A tryptophan sat on the face of a beta sheet, its broad ring offering a place for an aromatic partner to rest. It belonged to the target, a C2 domain-containing protein from Leishmaniinae, possibly a single domain of a larger chain.

The target sequence: MVRLEVRICGARNVGNAQKVGLPDPYVKIMMGDKKKTRTTYKTKVATNSPDPVWNEVVTFHIADNNTAQVICELWNDNVTTDDLLGSYPLSLKDFTRGVVKDMWVVIGGTHLASAELHLQALAVDFGADPQPGSAVVRSIEEYDPTAPPKAMNVG

The starting design, a helical minibinder of 87 residues: EEEEEFDDDDYDDLRWLMYELAAEADDEELLRAIARAFLRMYRELREVARRYNPYEMRRHKHRVRREMLRELERLREERRRRRRRSQ

The two are predicted to dock like this:
């Protein structure tokens, strides 16, 4: 099995556009394949937060990274029934082993007011070989999302 | 709330189907189209749940599932046609 680590960093422009008040967002991240194996993780709810910060880490153990799919879903917590605000299927096909993908992705909203999700994803032991000079880490915890830029290839 | 008329588990089969189709997609536009189709069908199931009791929900879930499969197959066929034109 191979290992994927994902930090769900935060989101921005999360709307409650059709409702009064600020959103209470949370993220579900799910992994599975054609064999119906499923792993689900749910972040804490960020109350009254159109630009939430979670910085929660989840680890997936993947049998076949060519067929497995990871789906992120952005939800709004409600007293009655939660709202699904959008989803983002994360492809496992474009990873470089040990190199963090640090990205903002569109996950909901309209073309004029798009909600975006901030993800940091690490293929610990799968993907293409890293190029010389790449910043390679052994775990997502070695990647500091708030640190000033560092020199690449420090070893 | 857990005791509301409808919960996350009621969508699970449709979510899984979207996941399987998304895993086979080879471009971002198709991935987004699949995700949008799922969101539309999720909203339809939520509306059905407001209108019907739990015993009737199974029938309506089956209907919505069939509609989603037809929609996603149309999206896959559109992808095949666009790939042929691009190659």
């Amino acid at each position: 099995m191979v290992r994927l680590e994902v930090r769900i960093c935060g989101a921005r422009n999360v709307g409650n556009a059709q409702k009064v008040g600020l959103p209470d967002p949370y993220v579900k991240i799910m992994m599975g394949d054609k064999k119906k194996t499923r792993t689900t993780y749910k972040t804490k709810v960020a109350t009254n937060s159109p630009d939430p910060v979670w910085n929660e880490v989840v680890t997936f153990h993947i049998a076949d990274n060519n067929t497995a799919q990871v789906i992120c879903e952005l939800w709004n917590d409600n007293v009655t029934t939660d709202d699904l605000l959008g989803s983002y299927p994360l492809s496992l096909k474009d990873f470089t082993r040990g190199v963090v993908k640090d990205m903002w992705v569109v996950i909901g909203g309209t073309h004029l007011a798009s909600a975006e999700l901030h993800l940091q994803a690490l293929a610990v032991d799968f993907g293409a070989d890293p190029q010389p000079g790449s910043a390679v880490v052994r775990s997502i915890e070695e990647y500091d999302p708030t640190a000033p830029p560092k020199a690449m290839n420090v070893g | 709330e857990e005791e509301e008329e409808f919960d996350d588990d009621d969508y699970d089969d449709l979510r899984w189907l979207m996941y399987e189709l998304a895993a086979e997609a080879d471009d971002e536009e198709l991935l987004r189209a699949i995700a949008r189709a799922f969101l539309r069908m999720y909203r339809e199931l939520r509306e059905v749940a407001r209108r019907y009791n739990p015993y009737e929900m199974r029938r309506h879930k089956h209907r919505v599932r069939r509609e989603m499969l037809r929609e996603l197959e149309r999206l896959r066929e559109e992808r095949r046609r666009r790939r042929r034109r691009s190659q």

That tryptophan was W75, and together with the target's L84 it supported Y42 on the binder's second helix. The first helix laid M18 and Y19 against the target's I71, with salt bridges alongside. Each round applied substitutions to the parent, the best design up to that point. Every structure here, and every gain, loss or tie, was a computational estimate rather than a measurement.

In round one, E4→K + R15→A reduced predicted binding. The binder's E4, in the opening loop, had no lasting contact, but R15 on the first helix had lain against the target's M30 and formed a salt bridge with E73. Alanine can do neither, which probably explains why the variant could not be placed reliably.

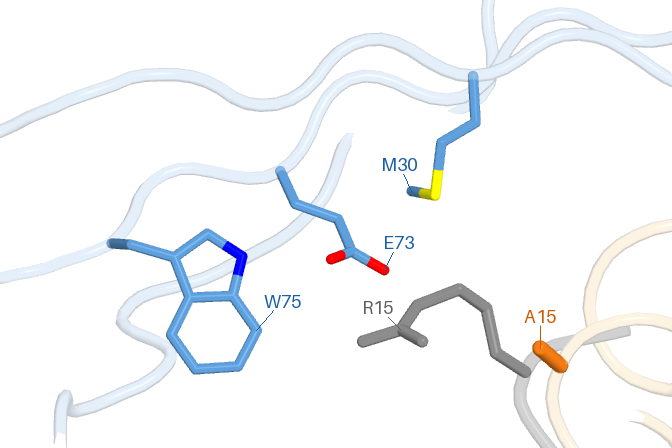
R15→A near target M30, E73 and W75, with the variant laid onto the parent's pose, the old side chain gray, the new one orange and target residues blue. In every panel, a dashed line is a polar contact in that particular model; the discussion ignores those that don't recur across predictions.

Round two, D12→E + E20→I, was expected to reduce affinity. On the first helix, D12 had paired with the target's R38, while E20 had no regular partner. Glutamate keeps the charge but reaches farther, and isoleucine removes a charge. Either might have unsettled the binding mode, which became uncertain.

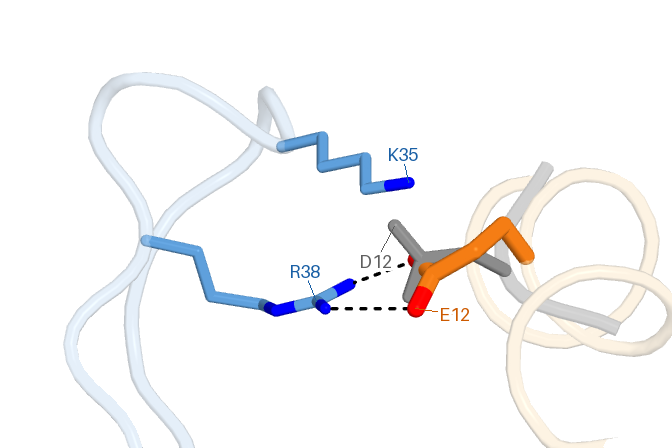
D12→E beside target K35 and R38.

With L30→E + A35→S in round three, predicted binding improved, and the variant became the parent. On the second helix, position 30 stayed clear of the target, and serine only grazed the target's S87, as alanine had. Elsewhere, the binder's D12 traded the target's R38 for a hydrogen bond to T37, while its W16 and M18 reached the target's K35 and P89, respectively. The substituted residues' own contacts did not explain the gain.

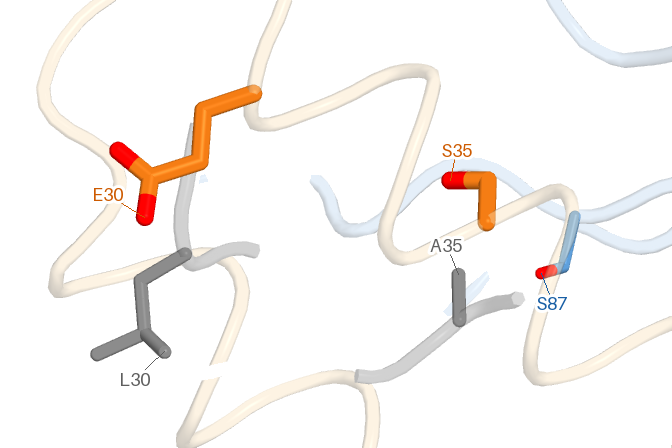
A35→S and L30→E, shown with target S87.

Round four brought D12→L + R36→Q, and predicted binding fell. Leucine could not make the hydrogen bond D12 had formed with the target's T37, whereas R36 on the second helix had merely brushed the target's G109. No dependable pose emerged, perhaps because a greasy side chain had entered polar surroundings.

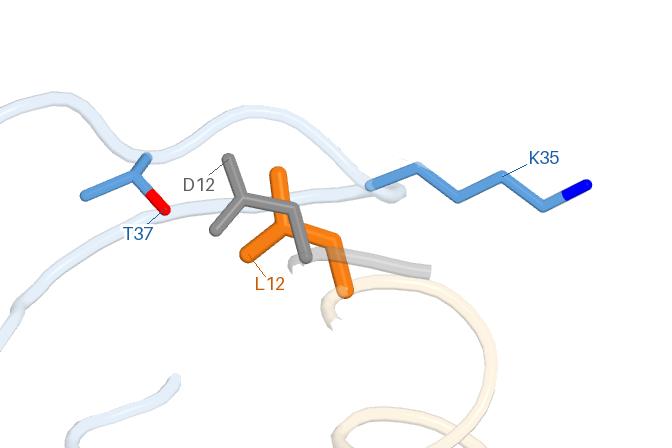
D12→L beside target K35 and T37.

D13→Q + R46→L, in round five, was expected to reduce affinity. D13 on the first helix had only skimmed the target's K35. R46 on the second had rested on the target's T81 and hydrogen-bonded to the backbone of D82, in an acidic loop. Leucine offers no donor or charge there, a plausible reason the placement became doubtful.

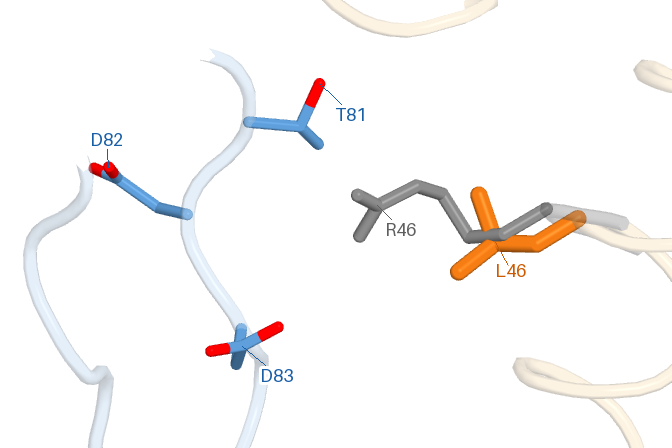
R46→L beside target T81, D82 and D83.

Round six, S35→A + F38→Y, left predicted binding essentially unchanged, so the parent stayed. On the second helix, tyrosine preserved phenylalanine's contact with the target's L84, touched S87 and hydrogen-bonded to E73. Alanine just grazed the target's S87 and P89. The extra hydrogen bond brought no net gain in this pairing.

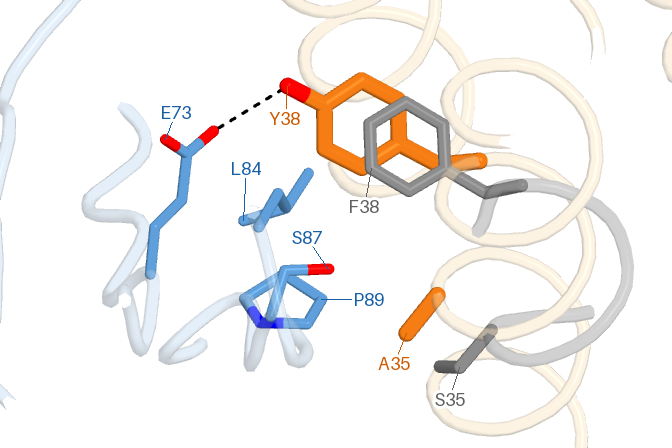
F38→Y and S35→A with target E73, L84, S87 and P89.

Predicted binding was reduced by D8→M + R46→S in round seven, and the pose was unreliable. Methionine removed the charge through which D8, early in the first helix, had paired with the target's K28. Serine was probably too short to reach the target's D82 backbone. Either loss could have been responsible.

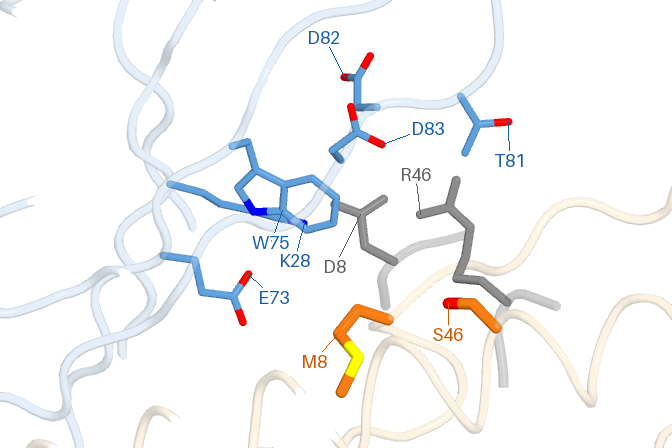
R46→S and D8→M with target K28, E73, W75, T81, D82 and D83.

Round eight combined D8→V + R15→E + Y42→W + R46→N, and predicted binding dropped sharply. No credible pose remained. Valine gave up the salt bridge to the target's K28, and glutamate put a negative charge where R15 had paired with the target's E73. Tryptophan enlarged the ring facing the target's W75 and L84, while asparagine shortened the reach toward D82. The blame could not be apportioned.

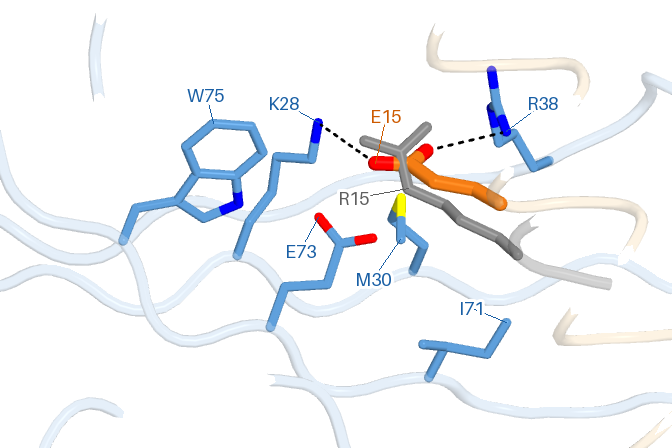
R15→E among target K28, M30, R38, I71, E73 and W75.

L31→I + R32→Q, in round nine, was expected to enhance affinity and was carried forward. On the second helix, isoleucine kept leucine's contact with the target's P89 and added Y88. Glutamine still lay against the target's V106 but also hydrogen-bonded to its backbone. The binder's E28 and S35 gained hydrogen bonds to the target's Y88 and S87 backbone, respectively, suggesting a better-seated helix.

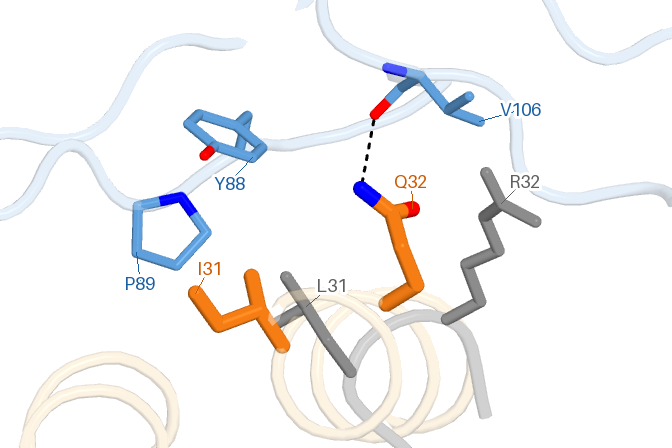
R32→Q and L31→I with target Y88, P89 and V106.

In round ten, Y19→F + R46→K made little difference to predicted binding and was not kept. Phenylalanine held on to the target's Q69 but lost I71 and P89, and the binder's W16 also shed contacts. Lysine exchanged the hydrogen bond to the target's D82 backbone for a salt bridge with D83. A long, positive side chain apparently still suited that spot.

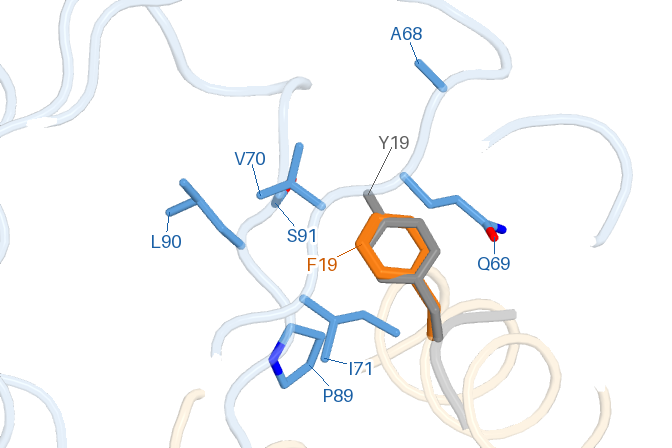
Y19→F with target A68, Q69, V70, I71, P89, L90 and S91.

Round eleven, Q32→R + S35→A + L75→I, reduced predicted binding. Arginine still touched the target's V106 but lost the hydrogen bond to its backbone, and alanine lost the one to the backbone of the target's S87. The binder's position 75, on the third helix, made no lasting contact either way. The two polar links were the likelier cause, although serine had seemed dispensable in round six, before its bond formed.

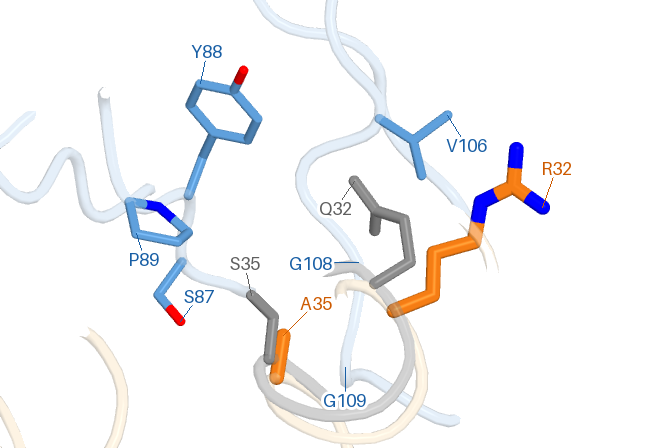
Q32→R and S35→A with target S87, Y88, P89, V106, G108 and G109.

Predicted binding improved in round twelve with W16→S + L39→V, which became the parent. On the first helix, tryptophan had spread over the target's M30 to G32, T37, Q69 and I71; serine simply hydrogen-bonded to Q69. On the second, valine retained the target's L84 and G86 but left L85. Smaller side chains may have let the helices settle: the binder's D12 regained the target's R38, its Y19 reached V70, and its R43 bonded to the L84 backbone.

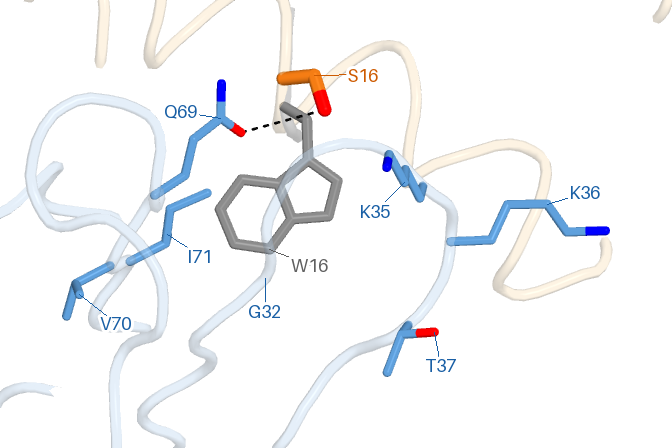
W16→S with target G32, K35, K36, T37, Q69, V70 and I71.

R15→M + Y19→V + R43→K + R46→L, in round thirteen, was expected to reduce affinity. Methionine kept nonpolar contact with the target's M30 and I71 but lost the E73 salt bridge. Valine retained only I71 from tyrosine's broad footprint. On the second helix, lysine lost the bond to the target's L84 backbone, and leucine fell away from T81 and D82. The binder shifted, and its new contacts through Y11 and D12 apparently did not compensate.

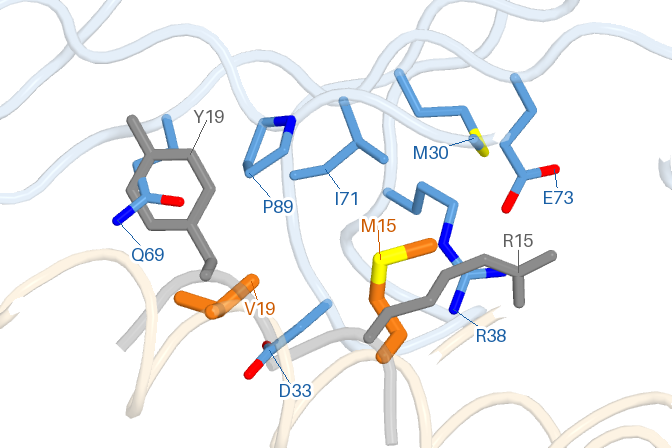
R15→M and Y19→V with target M30, D33, R38, Q69, I71, E73 and P89.

Round fourteen tried M18→A + Y19→A + E20→D + D27→E, and predicted binding declined. Position 18 lost the target's I71, S87 and P89. Position 19 kept Q69 and I71 but gave up V70, P89 and L90, including a backbone hydrogen bond. Aspartate traded a salt bridge with the target's K34 for a hydrogen bond to Q69, and the binder's loop position 27 remained unengaged. The alanines probably left this nonpolar patch underfilled.

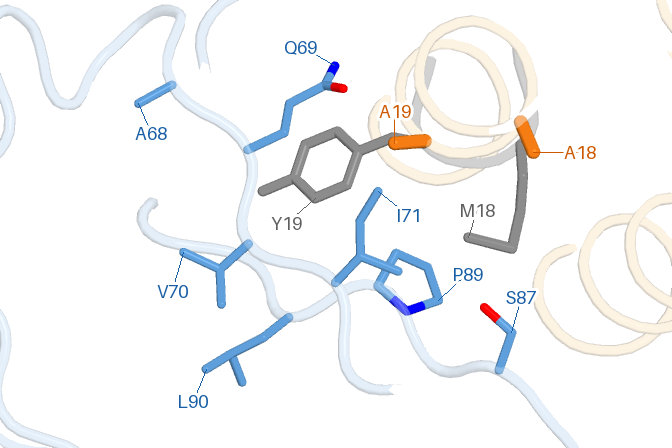
Y19→A and M18→A with target A68, Q69, V70, I71, S87, P89 and L90.

With S16→W + M18→A + Y55→R in round fifteen, predicted binding was reduced. Tryptophan replaced serine's bond to the target's Q69 with broad packing and a hydrogen bond to T37. Alanine again lost methionine's contacts, and the binder's position 55, on the third helix, stayed off the interface. Shortening M18 had now accompanied two setbacks, making it a suspect.

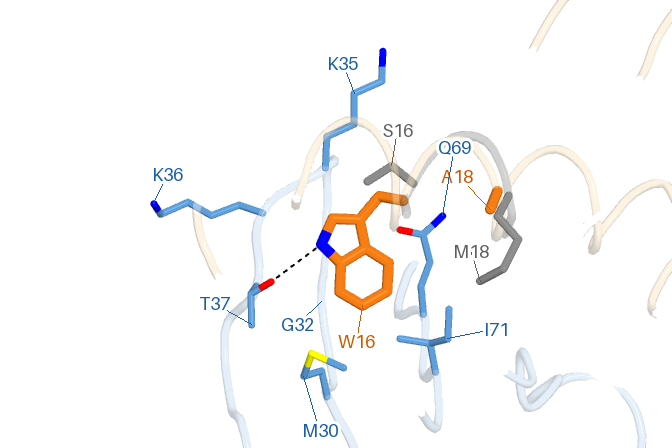
S16→W and M18→A with target M30, G32, K35, K36, T37, Q69 and I71.

Round sixteen, D7→T + H62→R, had no appreciable effect on predicted binding, and the parent stood. These positions, in the binder's opening loop and third helix, had no persistent target contact before or after, consistent with the neutral result.

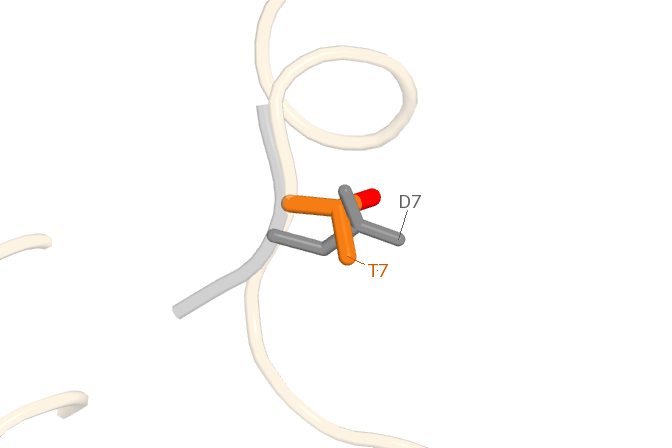
D7→T, with no target residue close enough to be drawn.

S16→W + E20→D + R43→Y + R79→F, in round seventeen, was expected to enhance affinity and was adopted. Tryptophan again spread across the target's Q69, I71 and neighbors, bonding to T37, this time with the binder's M18 present. Aspartate left the target's K34 and grazed Q69. Tyrosine kept arginine's bond to the target's L84 backbone and also packed against that leucine, a plausible benefit. Position 79, on the third helix, stayed clear. The first two substitutions had also appeared in setbacks, so context seemed to matter.

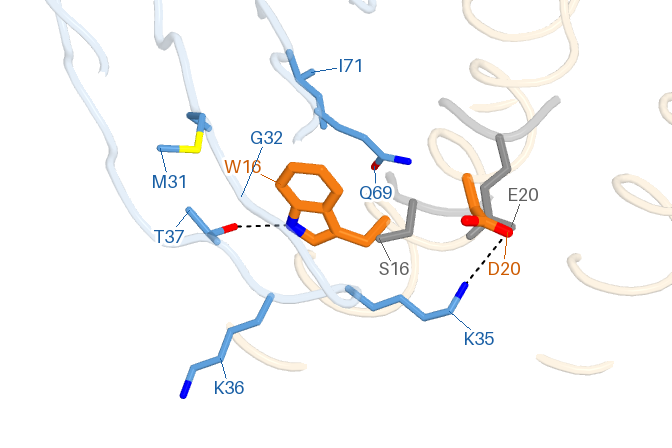
S16→W and E20→D with target M31, G32, K35, K36, T37, Q69 and I71.

In round eighteen, D8→E + L21→F + V48→A improved predicted binding and was kept. The longer glutamate just reached the target's R38, while positions 21 and 48, on the first and second helices, made no lasting contact. The binder's D12 switched from the target's T37 back to R38, and its M18 gained contact with S87. Any benefit seemed largely indirect.

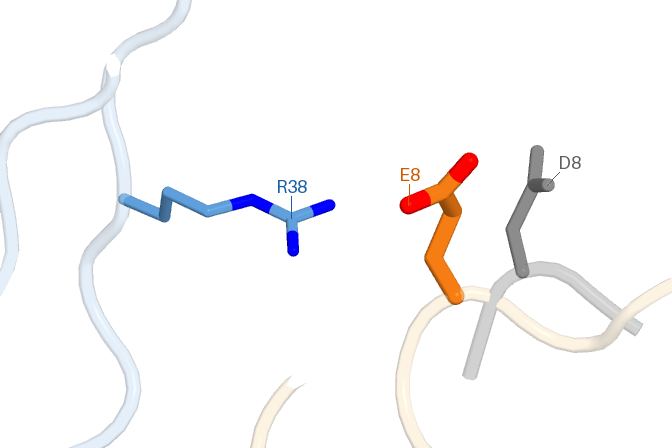
D8→E beside target R38.

That variant was the best overall, with a confidently modelled interface and predicted binding far better than at the start.

Its sequence: EEEEEFDEDDYDDLRWLMYDFAAEADDEEEIQAISRAFVRMYYELREAARRYNPYEMRRHKHRVRREMLRELERLREEFRRRRRRSQ

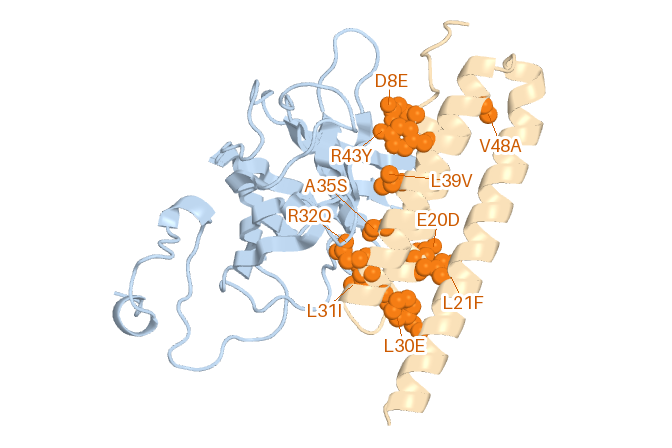
The whole final complex, with the target pale blue, the binder pale orange and side chains that differ from the start as orange spheres.

So what did this target want? Along the first helix, the predictions favored methionine at 18 and an aromatic ring at 19, covering the target's I71 and its neighbors. Around them belonged aspartate at 12 for the target's R38, arginine at 15 for M30 and E73, and an acid at 20 near K34. Position 16 accepted serine or tryptophan, depending on its company.

Along the second helix, they favored isoleucine at 31 against the target's P89, with glutamine at 32 and serine at 35 bonding to the target's backbone at V106 and S87. A small valine at 39 lay against the target's G86, aromatics at 38, 42 and 43 gathered around L84, and Y42 still rested on W75. Position 46 called for arginine or lysine beside the target's D82 and D83.

The changes to avoid, by these predictions, were shrinking 18 or 19, removing the positive charge at 15 or 46, and replacing D12. Because substitutions always came in groups, each preference remained an inference.